Interviewer: The surface our binder covers is a patch of strands and adjoining loops on a DUF4488 domain-containing protein from Flavobacteriaceae.

The target sequence is: MIYTKFSTHFRIYSYIVIILFSVNSGFSQRVRQEKMEKLSYLVGEWIGTSTIYKNDSITKQVPVFENVSFKLDKNIITLDVYSELIQLHTIIYYDEKDEKYYYNPFSKNGAGKYPGEYKGGKFIVWFNENRRLIFSLTPEGYFQEYGEKLENGIWHKYFEDVLKKTP

The starting design, an 89-residue minibinder, is: GSRRERNREYLAAIIRRKALRAIDVYRELGRRLAAGDGDPAELRRRMANARDEVLDILDLFDNGDAERYADEVADLARRFAEVEAEVAR

Structure prediction before any mutation:
């Protein structure tokens, strides 16, 4: 009698803990998926041209391929970049505790982790207060990504990718 | 070779695979069209999309470093022309 009652309370308590964990995990996953869905316009395979600037002048233009995919049930995006100048594997995710996106690039030269924000139809990545990336679509539906550096109060592009979606 | 040269080779391999896939899609849809397997208007539309992808890829190689990619362009163009002729029969 006593053992049965005590065992029942333990099972009920364990069941309550499992339910609470399951509800909390489901809410966090839903928040991450909703935040990552904001970036769905970037998803696809994209081919085009990367333009490199120095002192506001074009110095180089090269072909580039980018593959942008949702992974882990839209909890993250993988962004792969291939050109003659650079190869990147980047993970983009939303941290519900920090309430921020993160941009984690991996290259042959190392890795990084940088905060990002979705604002006004654009995804903005902050390397520091003086360097950023901006991701958007052009009105034509082309993938646009450009990097800017702040010098003497003025933002200057140091590269720009303009890519067309491939099936 | 140099890092840039290895990167070029890797990029060319990716782009070649996409072109070959689009050529294969075009061939398969042409076979289905000839066999009456599916909606002819839809099959033709999908074939046009595959053809456009092949041409976009060839144009990308031309706009980059055309001399460096000339053999790739010639090979892909030849392969696609052979497939177009096959489907047209």
């Amino acid at each position: 009698m006593i053992y049965t009652k005590f065992s029942t309370h333990f099972r009920i308590y364990s069941y309550i803990v499992i339910i609470l964990f399951s509800v909390n995990s489901g809410f966090s996953q839903r928040v991450r998926q909703e935040k990552m869905e904001k970036l769905s316009y970037l998803v696809g395979e994209w081919i085009g041209t990367s333009t490199i600037y120095k002192n506001d002048s074009i110095t180089k233009q090269v072909p580039v391929f980018e593959n942008v995919s949702f992974k882990l049930d839209k909890n993250i995006i993988t962004l792969d970049v291939y050109s003659e100048l650079i190869q990147l594997h980047t993970i983009i995710y939303y941290d519900e505790k920090d309430e921020k996106y993160y941009y984690n690039p991996f290259s042959k030269n190392g890795a990084g982790k940088y905060p990002g924000e979705y604002k006004g139809g654009k995804f903005i990545v902050w390397f520091n207060e003086n360097r950023r990336l901006i991701f958007s679509l052009t009105p034509e539906g082309y993938f646009q990504e450009y990097g800017e550096k702040l010098e003497n109060g003025i933002w200057h592009k140091y590269f720009e990718d303009v890519l067309k979606k491939t099936p | 070779g140099s890092r840039r040269e290895r990167n070029r080779e890797y990029l060319a391999a990716i782009i070649r695979r996409k072109a070959l896939r689009a050529i294969d899609v075009y061939r398969e849809l042409g076979r289905r069209l000839a066999a009456g397997d599916g909606d002819p208007a839809e099959l033709r539309r999908r074939m046009a999309n595959a053809r456009d992808e092949v041409l976009d890829i060839l144009d990308l190689f031309d706009n980059g470093d055309a001399e460096r990619y000339a053999d790739e362009v010639a090979d892909l163009a030849r392969r696609f022309a052979e497939v177009e002729a096959e489907v047209a029969r």

What kind of evidence do we have?

Designer: Every structure and binding outcome here is a computational prediction, not a laboratory measurement. Each step alters the current lead, the best design so far, and is judged against it.

Interviewer: Does binding rise after K18R?

Designer: No, it is predicted to fall, so the starting design stays. The change keeps a positive charge on the binder's first helix, but neither version has a reliable placement on the target, so contacts cannot explain the drop.

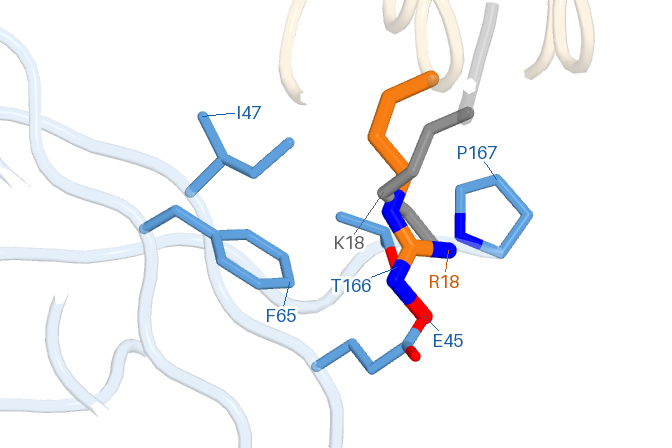
K18R is shown with target Glu45, Ile47, Phe65, Thr166 and Pro167, with the old side chain gray, the new one orange and target residues blue. These views use one predicted model apiece and draw its polar contacts as dashes; the text goes by what most predictions agree on, which may be fewer bonds.

Interviewer: True or false: I15M makes very little difference to binding.

Designer: False; predicted binding improves greatly, and this becomes the current lead. The binder now has a credible placement, with Met15 on its first helix resting against target Pro63. Methionine is longer and more flexible than isoleucine, which may help the helix settle.

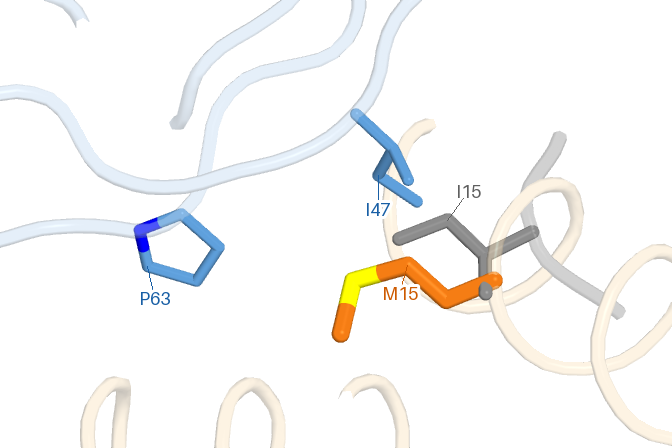
I15M is shown with target Ile47 and Pro63.

Interviewer: Is R21Y/L60N likely to gain or lose affinity?

Designer: Likely to lose a great deal. In the current lead, binder Arg21 lies against target Pro167 and hydrogen-bonds to its backbone, while Leu60, on the binder's second helix, covers target Ile47 and Gly48. The variant has no dependable placement, and either change could be responsible.

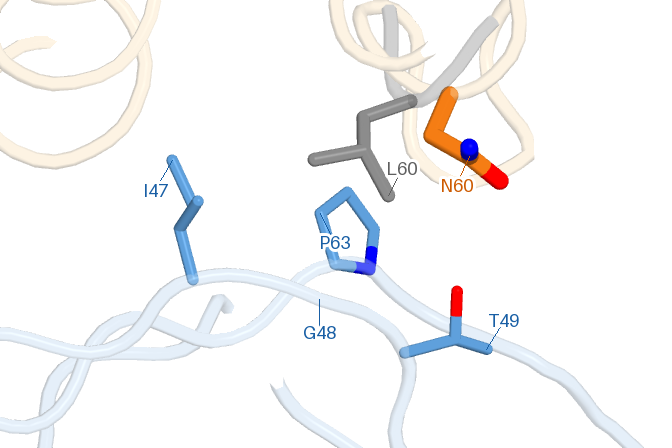
L60N is shown with target Ile47, Gly48, Thr49 and Pro63, with the variant overlaid on the earlier design's pose.

Interviewer: What happens to predicted affinity with L60F?

Designer: It falls. The binder's new phenylalanine keeps target Ile47 but trades Gly48 for Pro63 and Val64. The first helix's contacts shift too: binder Met15 moves from target Pro63 to Ile47 and Phe65, and binder Arg4 from target Glu84 to Leu85. The ring may be too bulky to fit without disturbing its neighbors.

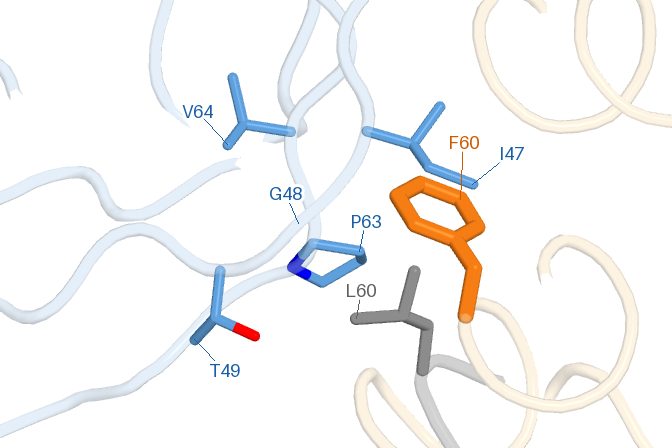
L60F is shown with target Ile47, Gly48, Thr49, Pro63 and Val64.

Interviewer: How does N63L stack up against the current lead?

Designer: Far ahead in predicted binding, so it is carried forward with I15M. Asn63, on the binder's second helix, only grazes target Gln61, whereas leucine lies across Thr49, Gln61, Val62 and Pro63. In this design, covering those strand residues with a nonpolar group seems to help, even though binder Met15 loses contact with target Pro63.

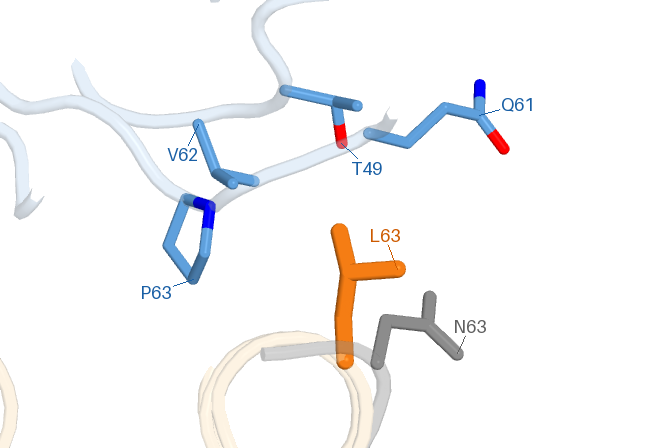
N63L is shown with target Thr49, Gln61, Val62 and Pro63.

Interviewer: Weaker or stronger: the binder with K18L/L63A?

Designer: Much weaker, by prediction, with no convincing placement. Binder Lys18 normally forms a salt bridge with target Glu45, touches Phe65 and Thr166, and hydrogen-bonds to the Pro167 backbone. Leucine cannot supply those polar links, and alanine at binder position 63 has little reach. Their separate costs are unknown.

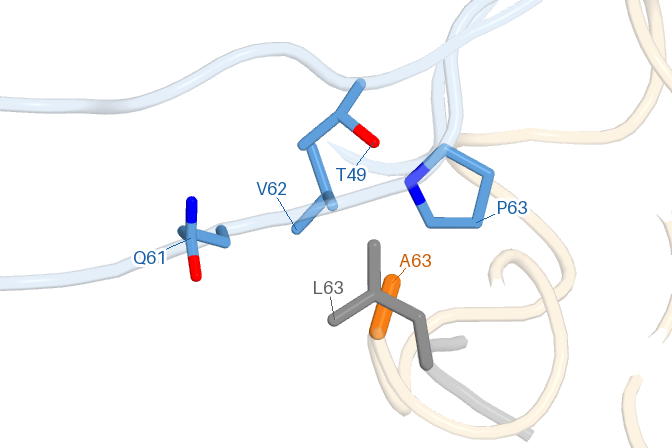
L63A is shown with target Thr49, Gln61, Val62 and Pro63, with the variant overlaid on the earlier design's pose.

Interviewer: Does binding go up with R8K/G64P?

Designer: No, it is predicted to fall sharply. Binder Arg8 has a salt bridge to target Glu84, which lysine reduces to simple contact. Binder Gly64 only brushes target Pro63 and Glu84, and proline sits against Pro63. Proline may strain the second helix, but the lost bridge could matter too.

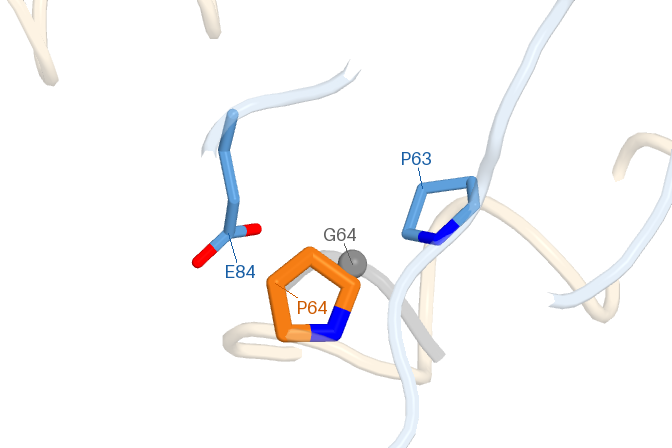
G64P is shown with target Pro63 and Glu84.

Interviewer: True or false: G64D leaves binding much as it is.

Designer: False; modelled binding deteriorates. The aspartate reaches target Pro63 but puts a negative charge near Glu84, so repulsion is a plausible cause. Binder Arg4 also stops resting on that glutamate, and binder Leu63 loses target Thr49.

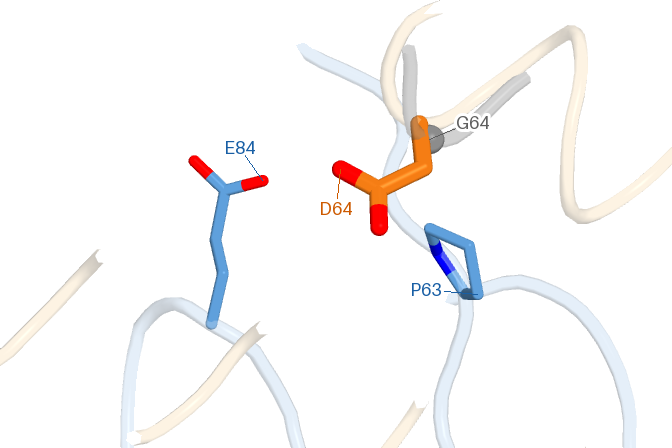
G64D is shown with target Pro63 and Glu84.

Interviewer: With binder Leu63 now in place, is L60F likely to gain or lose affinity?

Designer: Likely to lose heavily. Binder Leu60 here touches target Ile47, Gly48 and Pro63, and phenylalanine again gives up Gly48 and picks up Val64. Binder Arg4 again loses its packing against target Glu84. I infer that the ring fits poorly in both backgrounds.

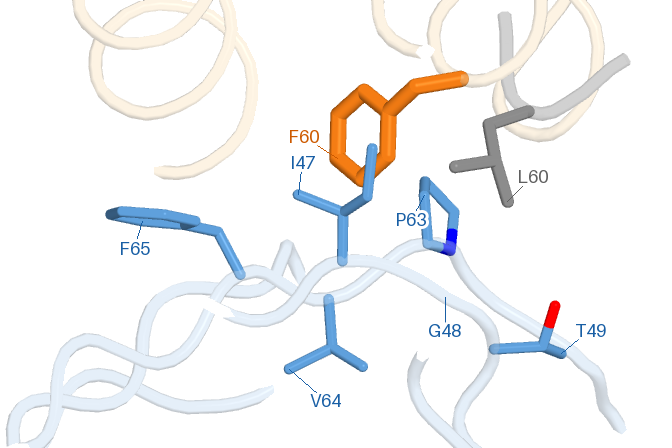
L60F is shown with target Ile47, Gly48, Thr49, Pro63, Val64 and Phe65.

Interviewer: Describe what D56Q does to predicted affinity.

Designer: It holds steady, and the current lead stays. Asp56, on the binder's second helix, forms a salt bridge with target Lys164, while glutamine hydrogen-bonds to the backbone of target Ile47. One polar link appears to make up for the other.

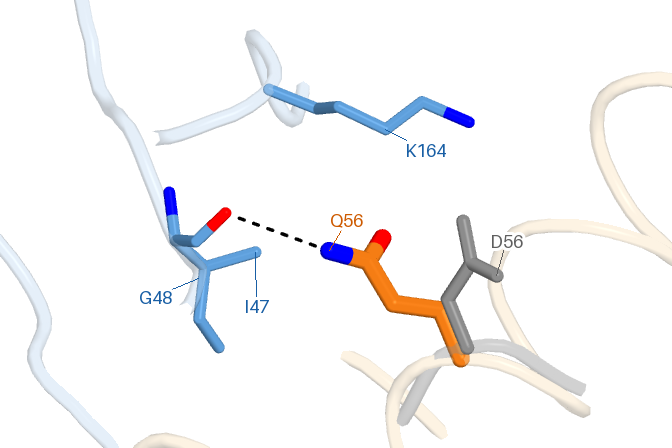
D56Q is shown with target Ile47, Gly48 and Lys164.

Interviewer: Where does N7M/E53D stand against the current lead?

Designer: Behind it in predicted binding. Binder Asn7 hydrogen-bonds to target Gln87 and the Glu84 backbone, while methionine merely leans on Glu84 and Ile86. At binder position 53, shortening glutamate to aspartate swaps a hydrogen bond with target Thr166 for a salt bridge with Lys164. The lost hydrogen bonds may be the cost, but neither change is isolated.

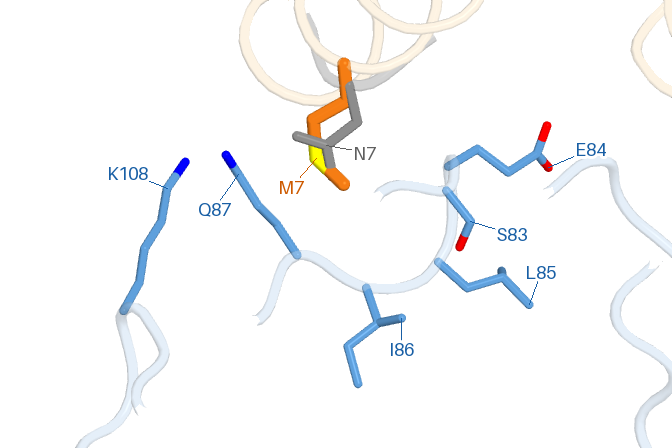
N7M is shown with target Ser83, Glu84, Leu85, Ile86, Gln87 and Lys108.

Interviewer: Is the binder weaker or stronger with L60N alone?

Designer: It is predicted to be far weaker, and no longer docks reliably. Asparagine is close to leucine in size but polar, so it probably suits the patch at target Ile47, Gly48 and Pro63 poorly. This change could account for the R21Y/L60N result, though that does not clear R21Y.

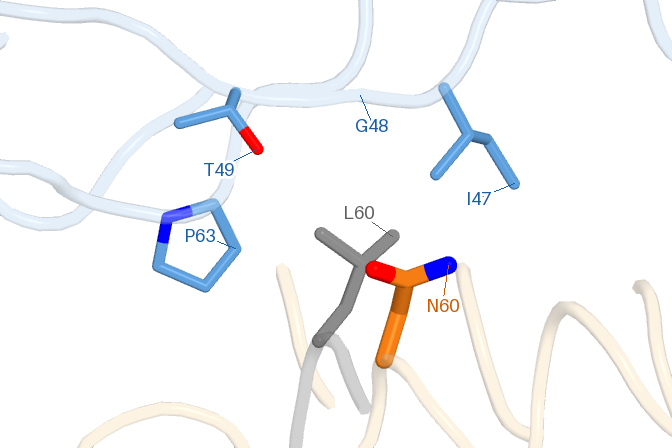
L60N is shown with target Ile47, Gly48, Thr49 and Pro63.

Interviewer: Does R8H/R21L raise binding?

Designer: No, computed binding falls. Histidine at binder position 8 touches target Glu84 without arginine's salt bridge. Binder Arg21 now only skims target Pro167, and leucine there finds no lasting contact. As with R8K/G64P, losing the bridge may contribute, but a second change clouds the reading.

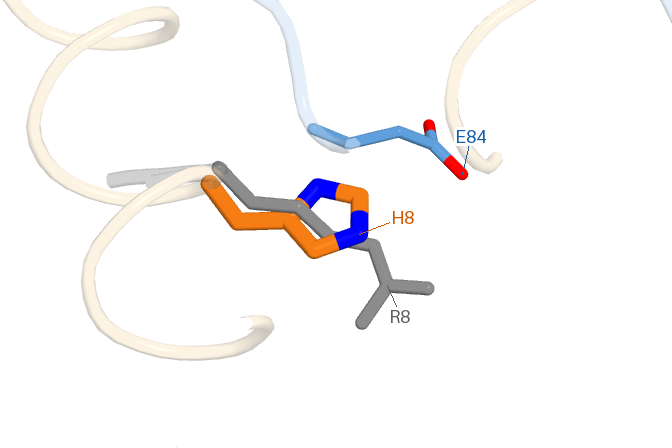
R8H is shown with target Glu84.

Interviewer: True or false: Y10M has very little effect on binding.

Designer: True, according to the prediction, and it is not kept. Tyr10, on the binder's first helix, lies against target Tyr82. Methionine preserves that contact and adds Gln87, which suggests that an aromatic ring is not essential here.

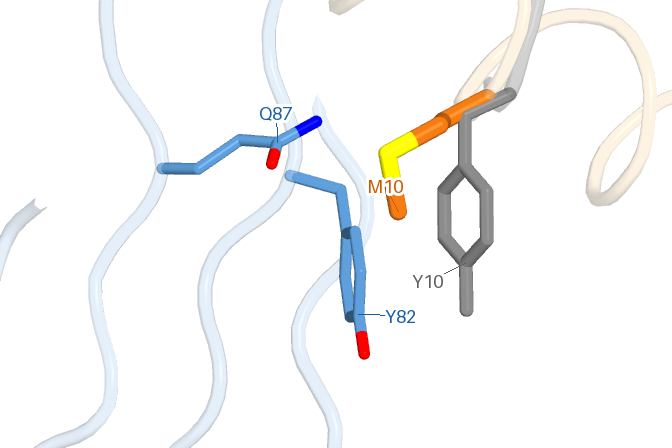
Y10M is shown with target Tyr82 and Gln87.

Interviewer: Would you expect E53V/G64L to gain or lose affinity?

Designer: It is expected to gain, and both changes join the current lead. Binder Val53 gives up glutamate's hydrogen bond to target Thr166 and nestles against Thr166 and Pro167. Binder Leu64 meets target Pro63 and Glu84, which glycine hardly reaches. Elsewhere, binder Arg3 gains a hydrogen bond to target Asn109. Added packing at two points on the second helix may explain the gain, but neither change can take sole credit.

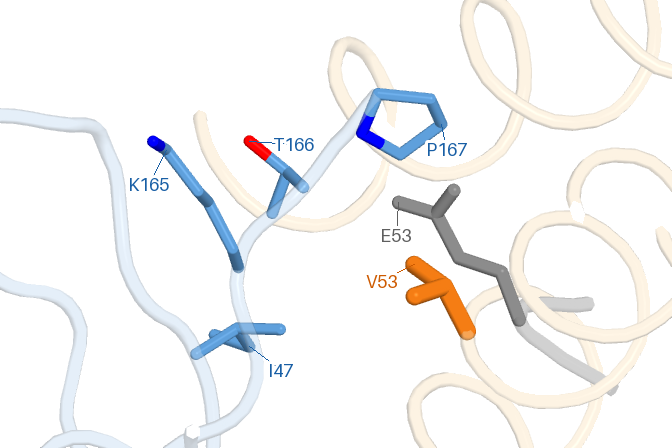
E53V is shown with target Ile47, Lys165, Thr166 and Pro167.

Interviewer: How does predicted affinity respond to L63N?

Designer: It stays about level, so the binder keeps Leu63. That leucine touches target Gln61, Val62 and Pro63, while asparagine retains Pro63 and hydrogen-bonds to the Gln61 backbone. Given leucine's large advantage earlier, its value seems to depend on context, perhaps because binder Val53 and Leu64 now help seat the helix.

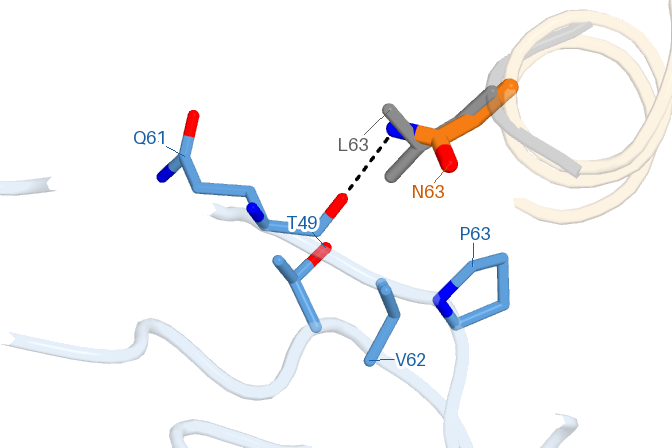
L63N is shown with target Thr49, Gln61, Val62 and Pro63.

Interviewer: How does L11I compare with the current lead?

Designer: Roughly level in modelled binding, so it is not adopted. Leu11, on the binder's first helix, contacts target Pro63, Tyr82 and Ser83. Isoleucine exchanges Pro63 for Phe65, while binder Met15 picks up that proline. The nonpolar coverage appears simply to be redistributed.

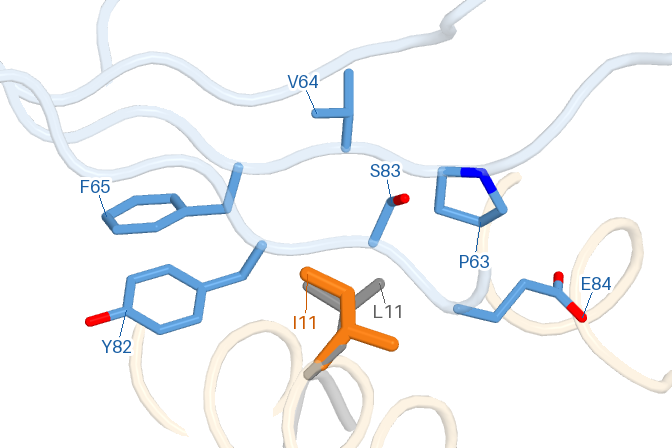
L11I is shown with target Pro63, Val64, Phe65, Tyr82, Ser83 and Glu84.

Interviewer: Weaker or stronger with L64Y?

Designer: Much weaker in the prediction. Tyrosine touches target Pro63 and Glu84, as leucine does, but binder Arg3 loses its hydrogen bond to target Asn109, and binder Asn7 loses its bond to the target's Glu84 backbone. The larger ring may nudge the first helix out of position.

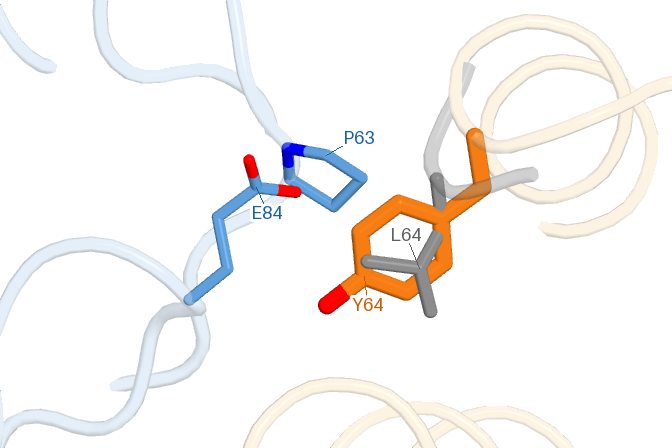
L64Y is shown with target Pro63 and Glu84.

Interviewer: Which design comes out best overall?

Designer: The one carrying I15M/E53V/N63L/G64L. Its predicted binding is far better than the start's, and its interface is modelled with confidence.

Its sequence is: GSRRERNREYLAAIMRRKALRAIDVYRELGRRLAAGDGDPAELRRRMANARDVVLDILDLFDLLDAERYADEVADLARRFAEVEAEVAR

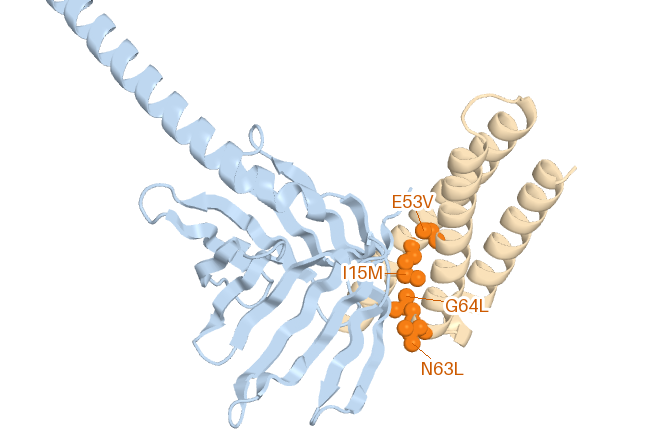
The whole final complex is shown with the target pale blue, the binder pale orange and the side chains of I15M/E53V/N63L/G64L as orange spheres.

Interviewer: So what does this target want from a binder?

Designer: The predictions favor medium-sized nonpolar side chains over the target's strands, around Ile47, Gly48 and Pro63. Binder Leu60 is the clearest case, since both a polar replacement and an aromatic one do worse. Binder Met15 and Leu63 each bring a large predicted gain, although asparagine serves about as well at 63 once Val53 and Leu64 are present. Those two are supported only as a pair.

Around that center, the favored design has salt bridges from binder Arg4 and Arg8 to target Glu84 and from binder Lys18 to target Glu45, plus a hydrogen bond from binder Asn7 to the target's Glu84 backbone. Their individual worth is less certain. There is latitude elsewhere on the binder, with methionine tolerated at 10, isoleucine at 11 and glutamine at 56.

At the binder's sensitive positions, the predictions argue against asparagine or phenylalanine at 60 and, at least in the starting design, arginine at 18. At 64, beside target Glu84, they disfavor a negative charge, a bulky ring and possibly proline.